The target is a lipocalin-like domain-containing protein from Cytophagales.

Target sequence: MMKFNSKKTKLIILFLLYFINFSFFQKKELDSRIVGKWTNIFAKDVHGEIIKDDFYKKGYVDTFLKNGQLLIDPNFLRDDLKRNGIKEPLDYSLIPTFSWRTFNDQILEISGSGETQQIRYGFLGDTLLLGYSNGNTRYLIKRK

Starting minibinder sequence: SAFEKLLELVEKLKEEGESLETILKKGKAFIAISGVGPEEEAKLEKILERLAKLSDKAVKVYTDYAKRIKAYFQ

Here is the predicted structure of the unmutated complex.
């Protein structure tokens, strides 16, 4: 007999369609408050201590575009090339490109280099706060 | 990520003293099996051609940059 278990098959298909529809109908948002140019101030660990990483007080400006593109300040890499004595000019085609979107005014998703990261975000006045899963918080201020 | 792994592959091959021809051949083979779509494959092949012609020191800087910028999002 054909006990090809059509009830279980239908349930599996409905379950898959639910996941497919959930993915396709999840709203793509671009929180307009994020659109613009931002400078990293610092990051803090879970204890509130400042993390002096490569972005600390460097003045680099990252740009979140209305079209969902994120432009990391090319001077970050240009300065590295200079520090290493590289005379060749910066090749922009070798800089990873990134995209961004937001969910529910709470999650900033950044995609690039074949990876996707979800970062909690919020605002304290004019300061953008990025909360990472490791408990670190990055503080950015908007630039003109 | 396929981009980061391509950078590391080219860096390694340059450190081993491989010829430009070998770097391009092995890089294209990696791209072919990387599982990315045709649009990304084309981008990676252009990137490979540029990386293969850079100095070894420059490739190391670009490879380190990819790792460091990844940390920015963590």
């Amino acid at each position: 007999m054909m006990k090809f278990n059509s009830k279980k098959t239908k349930l599996i298909i409905l379950f898959l369609l639910y996941f497919i529809n959930f993915s396709f109908f999840q709203k793509k948002e671009l929180d307009s408050r994020i659109v613009g140019k931002w400078t990293n101030i610092f990051a803090k660990d879970v204890h509130g201590e400042i993390i002096k990483d490569d972005f600390y007080k460097k003045g680099y400006v990252d740009t979140f575009l209305k079209n969902g593109q994120l432009l990391i300040d090319p001077n970050f890499l240009r300065d590295d090339l200079k520090r290493n004595g590289i005379k060749e000019p910066l090749d922009y085609s070798l800089i990873p490109t990134f995209s961004w979107r937001t969910f529910n005014d709470q999650i900033l998703e950044i995609s690039g280099s074949g990876e996707t990261q979800q970062i909690r975000y919020g605002f304290l006045g004019d300061t953008l706060l990025l909360g990472y899963s490791n408990g670190n918080t990055r503080y950015l201020i908007k630039r003109k | 990520s396929a981009f980061e792994k391509l950078l590391e592959l080219v860096e390694k091959l340059k450190e081993e003293g491989e010829s430009l021809e070998t770097i391009l051949k092995k890089g294209k083979a990696f791209i072919a099996i990387s599982g990315v779509g045709p649009e990304e494959e084309a981008k990676l092949e252009k990137i490979l051609e540029r990386l293969a012609k850079l100095s070894d020191k420059a490739v190391k800087v670009y490879t380190d940059y990819a790792k460091r910028i990844k940390a920015y999002f963590q």

All structures and binding changes described here were computed from predicted interfaces, and none was measured.

## Step 1: binder positions 55, 72 and 74

Swapping Ser55 to Leu, Tyr72 to Met and Gln74 to Lys together was flagged as a large loss of predicted affinity. Of the original residues, only Tyr72 had been well engaged, lying against the target's Phe55, Ile72 and Arg138 and hydrogen bonding to its Asp62 and Tyr132. The variant could not be placed reliably on the target, so no single swap could be blamed. The starting design remained the running best.

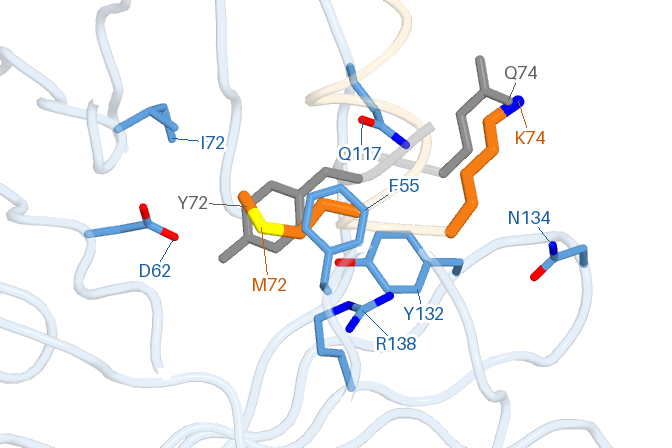
Tyr72 to Met and Gln74 to Lys near the target's Phe55, Asp62 and Arg138, with old side chains gray, new ones orange and target residues blue. These views use one predicted model apiece and draw its polar contacts as dashes; the text goes by what most predictions agree on, which may be fewer bonds.

## Step 2: binder position 72

With Tyr72 to Gln alone, predicted binding stayed about level. Glutamine still rested on the target's Phe55 and hydrogen bonded to its Asp62, though it gave up the target's Ile72, Tyr132 and Arg138. Apparently a polar side chain of sufficient reach could stand in for the ring on this part of the binder's fourth helix. The swap was not kept.

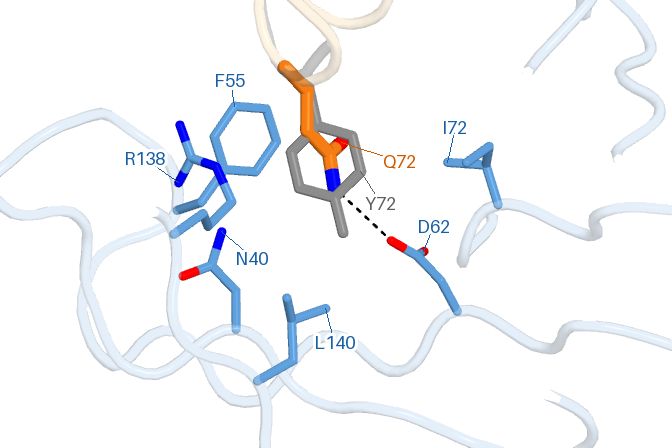
Tyr72 to Gln beside the target's Phe55, Asp62, Ile72 and Arg138.

## Step 3: binder positions 58, 62 and 73

A variant carrying Ala58 to Lys, Tyr62 to Met and Phe73 to Ala had far lower predicted affinity than the running best and was discarded. All had made hydrophobic contacts with the target: Ala58 with Ile86, Tyr62 with Leu77, Leu81, Leu90 and Leu94, and Phe73 with Leu70, Phe98, Ile110 and Ile119. Disturbing so much nonpolar packing was a plausible cause, but no trustworthy pose emerged to show it.

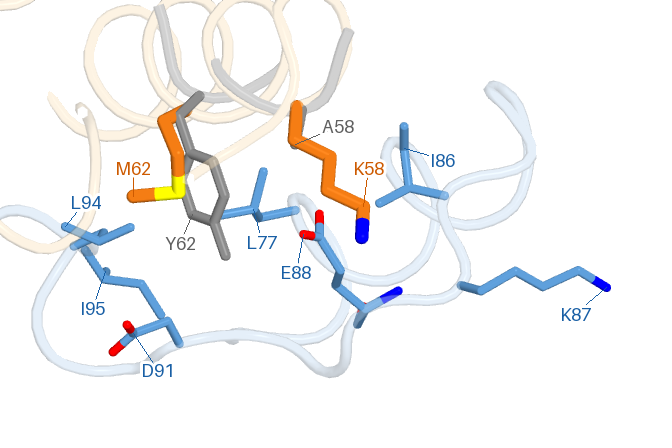
Tyr62 to Met and Ala58 to Lys, laid onto the earlier design's pose, near the target's Leu77, Ile86 and Leu94.

## Step 4: binder position 68

Next to the running best, the Arg68 to Lys variant was predicted to bind better. Arginine had formed salt bridges with the target's Asp54 and Asp80 but also sat near the like-charged Arg83. Lysine kept the Asp80 bridge and the packing against the target's Asp54 and Phe76, without that close approach. Relief of the repulsion may have outweighed the lost Asp54 bridge. This variant became the running best.

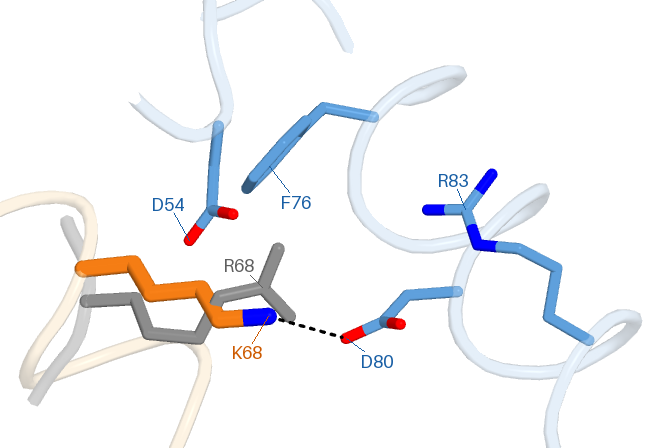
Arg68 to Lys among the target's Asp54, Phe76, Asp80 and Arg83.

## Step 5: binder positions 55, 62 and 74

Swapping Ser55 to Asn, Tyr62 to His and Gln74 to Val left a weaker predicted binder, which was set aside. Histidine still reached the target's Leu77 and Leu94, but lost Leu81, Leu90 and the hydrogen bond from tyrosine to the Asp91 backbone. The other swaps gave up only peripheral contacts, so the smaller, more polar ring was the likeliest cause, though it was not tested alone.

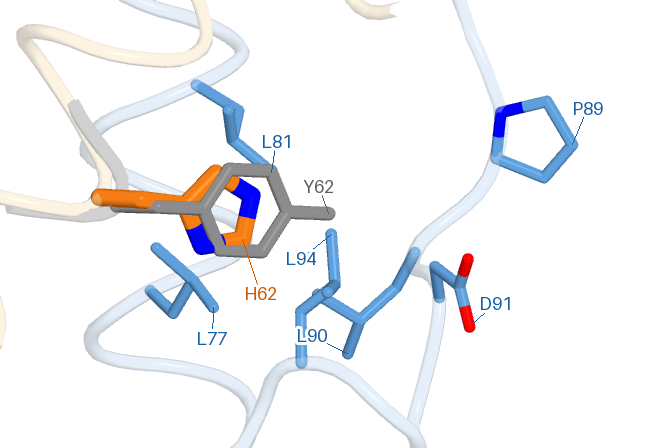
Tyr62 to His with the target's Leu77, Leu81, Leu90, Asp91 and Leu94.

## Step 6: binder position 72

Tyr72 to Arg yielded a binder predicted to match the running best. Arginine formed a salt bridge with the target's Asp62 and retained both the contact with its Phe55 and the backbone hydrogen bonds, while packing against its Asn40 and Arg138 fell away. As with glutamine, a polar interaction seemed to compensate for the ring. Tyrosine stayed.

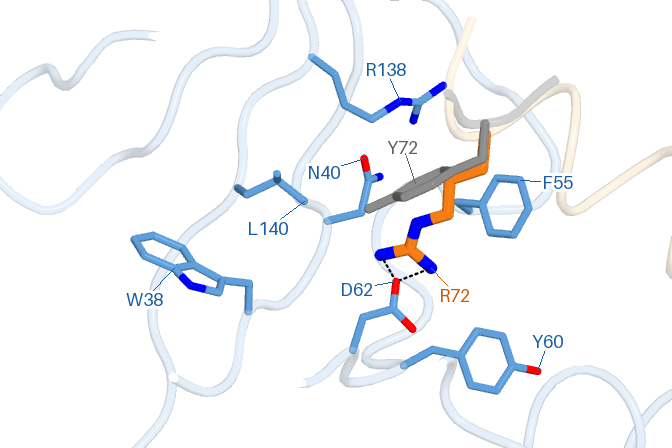
Tyr72 to Arg near the target's Asn40, Phe55, Asp62 and Arg138.

## Step 7: binder position 54

Leu54 to Arg was flagged as making little difference to predicted affinity and was not kept. In the loop before the fourth helix, leucine had only grazed the target's Glu88 and Leu94, whereas arginine made a salt bridge with Asp91. The binder's Arg50 had already paired with that aspartate, and another bridge at an exposed edge probably added little.

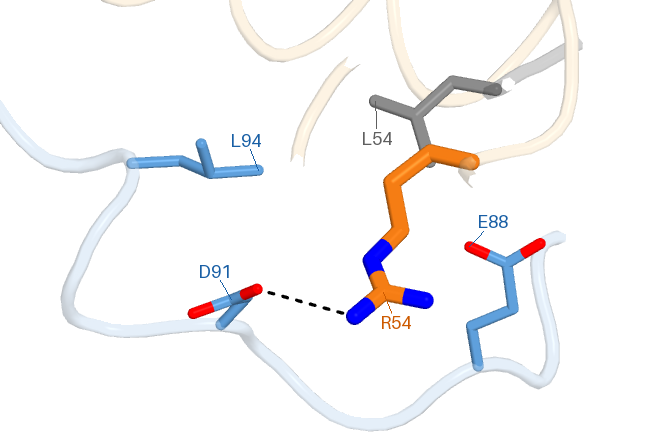
Leu54 to Arg beside the target's Glu88, Asp91 and Leu94.

## Step 8: binder position 70

Given Lys70 to Asn, computed binding held roughly steady. Lysine had lain against the target's Glu115 in a salt bridge, and the shorter, neutral asparagine found no lasting partner. That bridge therefore seemed dispensable, as ion pairs competing with water often are. The running best kept its lysine.

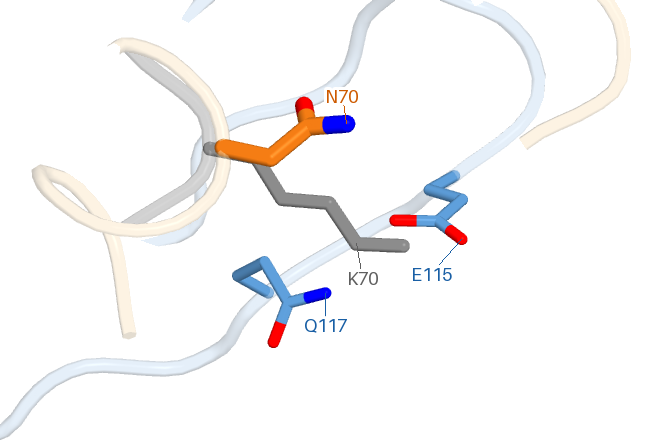
Lys70 to Asn near the target's Glu115 and Gln117.

## Step 9: binder position 2

The Ala2 to His variant matched the running best in predicted affinity. At the start of the first helix, both residues merely brushed the target's Ser113, so the larger side chain apparently had nothing to grip. It was not carried forward.

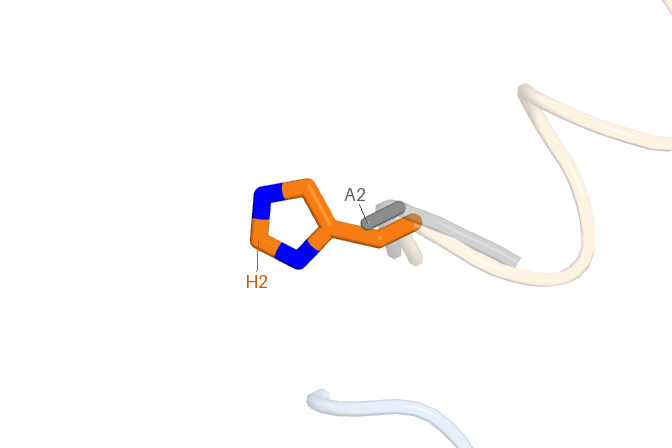
Ala2 to His, with no target residue close enough to be drawn.

## Step 10: binder position 62

Compared with the running best, Tyr62 to Asp was predicted to bind far worse and was rejected. Tyrosine had fitted among the target's leucines with a hydrogen bond to the Asp91 backbone, and the variant had no dependable pose at all. A short carboxylate would be expected to leave that space unfilled and to be costly to bury there.

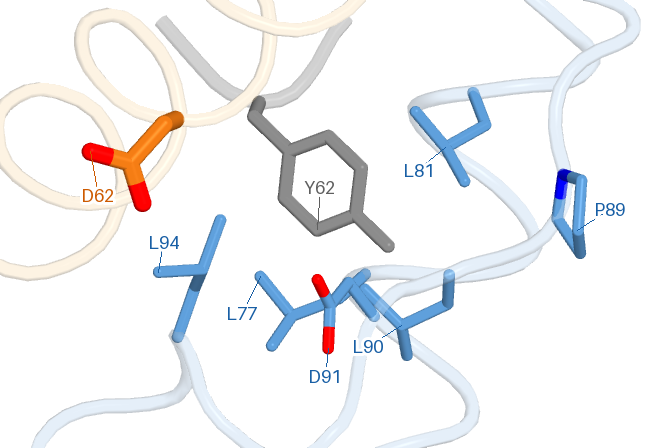
Tyr62 to Asp with the target's Leu77, Leu81, Leu90, Asp91 and Leu94.

## Step 11: binder positions 3, 50 and 65

Swapping Phe3 to Leu, Arg50 to Tyr and Tyr65 to Ser left a much weaker predicted binder. Leu3 hardly reached the target's Pro96, where phenylalanine had rested. Tyr50 traded the Asp91 salt bridge and Ser93 hydrogen bond for nearby packing and a bond to the target's Pro89 backbone. Ser65 exchanged the ring's hydrophobic contacts for a hydrogen bond to the target's Asp80. This step could not separate their effects, and the running best stood.

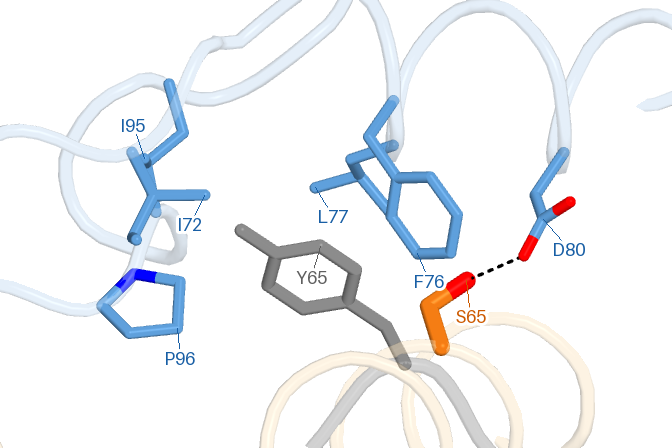
Tyr65 to Ser near the target's Phe76, Leu77, Asp80 and Pro96.

## Step 12: binder position 65

Tyr65 to Ser, applied alone, yielded a tighter predicted binder and became the running best. Tyrosine had covered the target's Phe76, Leu77, Ile95 and Pro96, while serine kept only Leu77 and hydrogen bonded to Asp80. The binder's Ser55 also gained hydrogen bonds to the target's Glu88, and its Val61 met Ile86. Perhaps the smaller residue let the helix seat better. The previous step's loss now pointed to the swaps at 3 and 50, or to the combination.

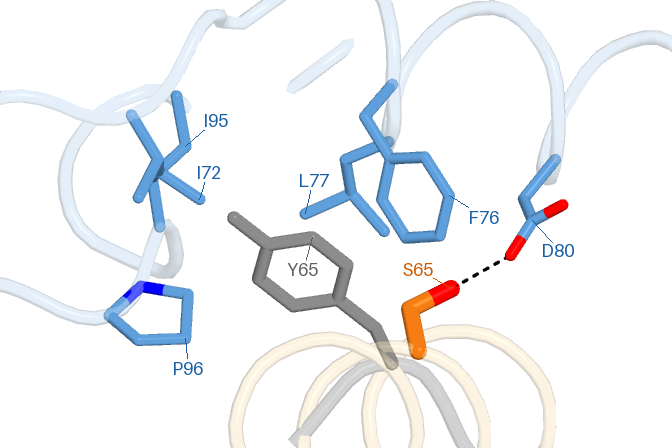
Tyr65 to Ser with the target's Leu77, Asp80, Ile95 and Pro96.

## Step 13: binder positions 3, 47 and 73

Phe3 to Arg, Ile47 to Val and Phe73 to Gln together were flagged as a loss of predicted affinity and were not kept. Arg3 left the target's Pro96 and hydrogen bonded to the Leu94 backbone, while Val47 preserved isoleucine's contact with Leu94. Gln73 kept the target's Phe98 and bonded to Arg138, but lost Leu70, Ile110 and Ile119. Either missing aromatic ring could have been responsible.

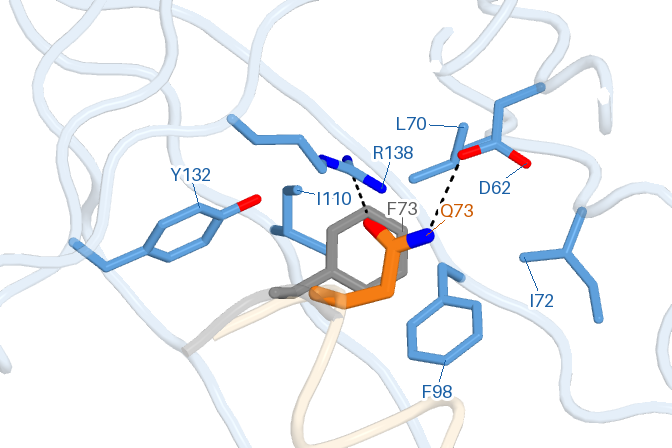
Phe73 to Gln among the target's Leu70, Phe98, Ile110 and Arg138.

## Step 14: binder positions 3, 72 and 73

With Phe3 to Arg, Tyr72 to Arg and Phe73 to Gln, predicted binding dropped, and the running best was unchanged. Arg3 again lost the target's Pro96, and Gln73 held only Phe98. Arg72 bridged to the target's Asp62 but also came close to the positive Arg138. Since that swap had been neutral in step 6, suspicion fell mainly on the pair shared with step 13.

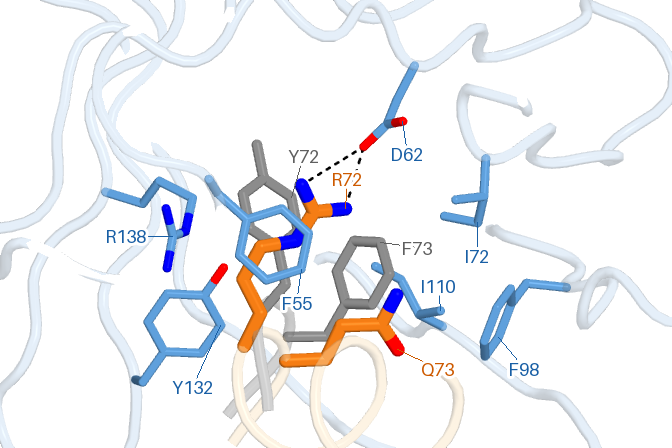
Tyr72 to Arg and Phe73 to Gln near the target's Phe55, Asp62, Phe98 and Arg138.

## Step 15: binder position 62

The Tyr62 to Met variant fell far below the running best in predicted affinity and was discarded. Methionine touched only the target's Leu94, losing the other leucines and the Asp91 backbone bond, and the binder's Ser65 came away from Leu77. Hydrophobicity alone was evidently not enough. Taken with histidine and aspartate, this suggested that the site needed tyrosine's broad ring, its hydroxyl, or both.

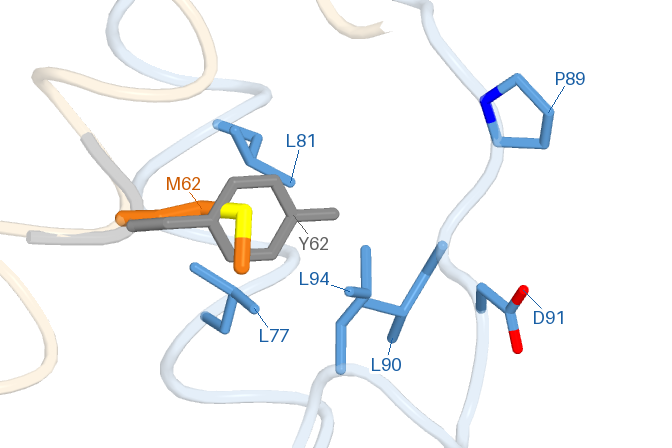
Tyr62 to Met with the target's Leu77, Leu81, Leu90, Asp91 and Leu94.

## Step 16: binder positions 47, 51 and 73

Next to the running best, a variant with Ile47 to Val, Leu51 to Ala and Phe73 to Gln was predicted to bind better, and it took over that place. Val47 stayed on the target's Leu94, Ala51 largely withdrew from it, and Gln73 kept only Phe98. These reduced contacts did not explain the gain, although new hydrogen bonds from the binder's Glu40 to the target's Ser113 may have helped.

No single swap could take the credit. However, this variant differed from step 13 only in having Ala51 and keeping Phe3, which strengthened the suspicion that Arg3 had been harmful.

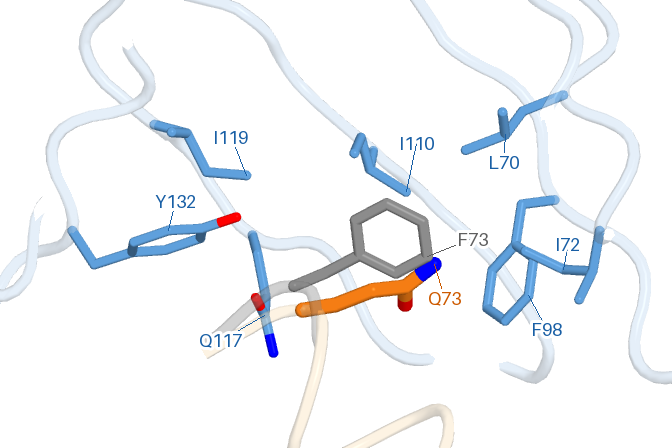
Phe73 to Gln near the target's Leu70, Phe98, Ile110 and Ile119.

## Step 17: binder position 61

Swapping Val61 to Trp left the binder about equally good by prediction. Tryptophan retained valine's contacts with the target's Leu81, Asn84 and Ile86, added Leu77, Leu90 and Ile95, and hydrogen bonded to Asp80. But the binder shifted, and its first residues lost backbone bonds to the target's Ser113 and Glu115, possibly cancelling the extra packing. Valine was retained.

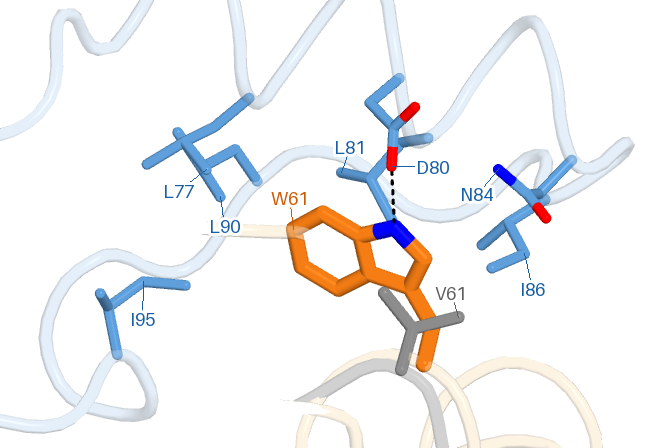
Val61 to Trp, with the old binder laid onto the new pose, among the target's Leu77, Asp80, Leu81 and Ile86.

## Step 18: binder position 36

Val36 to Gln yielded a binder with essentially the same predicted affinity and was not adopted. From a loop where valine had scarcely met the target, glutamine reached its Ser113 and hydrogen bonded to the Gly114 backbone. The binder's Glu40 meanwhile lost its bond to the Ser113 backbone, so the result looked like an even trade.

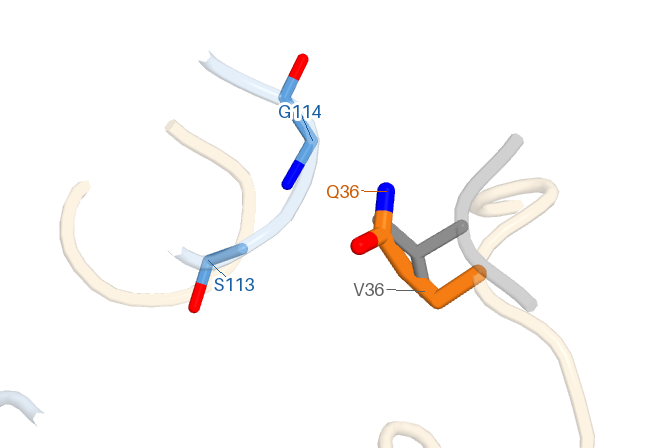
Val36 to Gln beside the target's Ser113 and Gly114.

## Step 19: binder positions 54, 61 and 69

Leu54 to Asp, Val61 to Pro and Ile69 to Ala together were flagged as a large drop in predicted affinity. Position 54 lost the target's Leu94, Pro61 kept only Ile86, and Ala69 no longer reached Pro96 or Phe98. The pose also shifted. Proline may have distorted the helix, and the new aspartate may have been repelled by the target's nearby acidic loop, but neither effect was isolated. The variant was dropped.

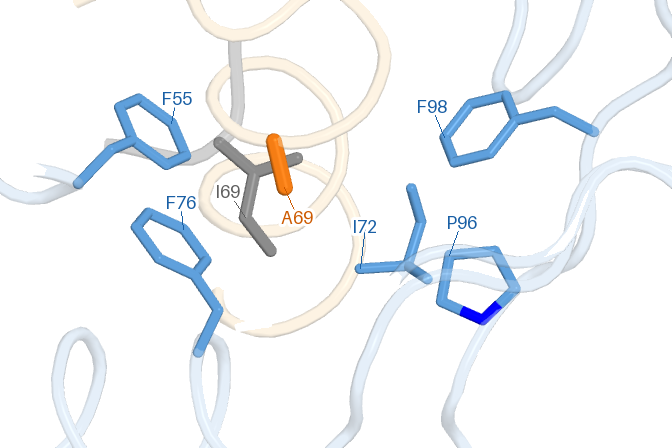
Ile69 to Ala near the target's Ile72, Phe76, Pro96 and Phe98.

## The resulting design

The best design overall came from step 16 and carried Ile47 to Val, Leu51 to Ala, Tyr65 to Ser, Arg68 to Lys and Phe73 to Gln. It was predicted to bind far better than the start, with a confidently modelled interface.

Final sequence: SAFEKLLELVEKLKEEGESLETILKKGKAFIAISGVGPEEEAKLEKVLERAAKLSDKAVKVYTDSAKKIKAYQQ

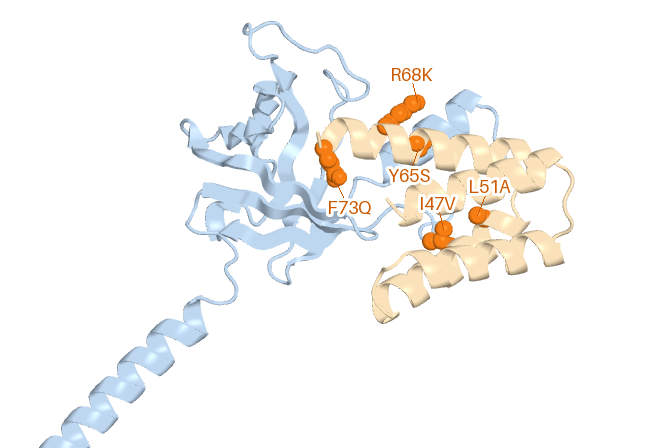
The whole final complex, with the target pale blue, the binder pale orange and side chains that differ from the start as orange spheres.

The predictions favored an interface carried by the binder's fourth helix, above all by tyrosine at 62, set among the target's Leu77, Leu81, Leu90 and Leu94 and bonded to the Asp91 backbone. They preferred a small hydrogen-bonding serine at 65 and lysine at 68, both engaging the target's Asp80. Less directly, they supported hydrophobic residues at 61 and 69, phenylalanine at 3 against the target's Pro96, and arginine at 50 beside its Asp91.

Position 72 accepted tyrosine, glutamine or arginine, and 73 could do without its ring in the company of Val47 and Ala51. Extra polar contacts from 36 or 54 and extra bulk at 61 brought no predicted gain. The main thing to avoid was replacing Tyr62, followed, with less certainty, by arginine at 3, proline within the fourth helix, and a positive charge reaching toward the target's Arg83.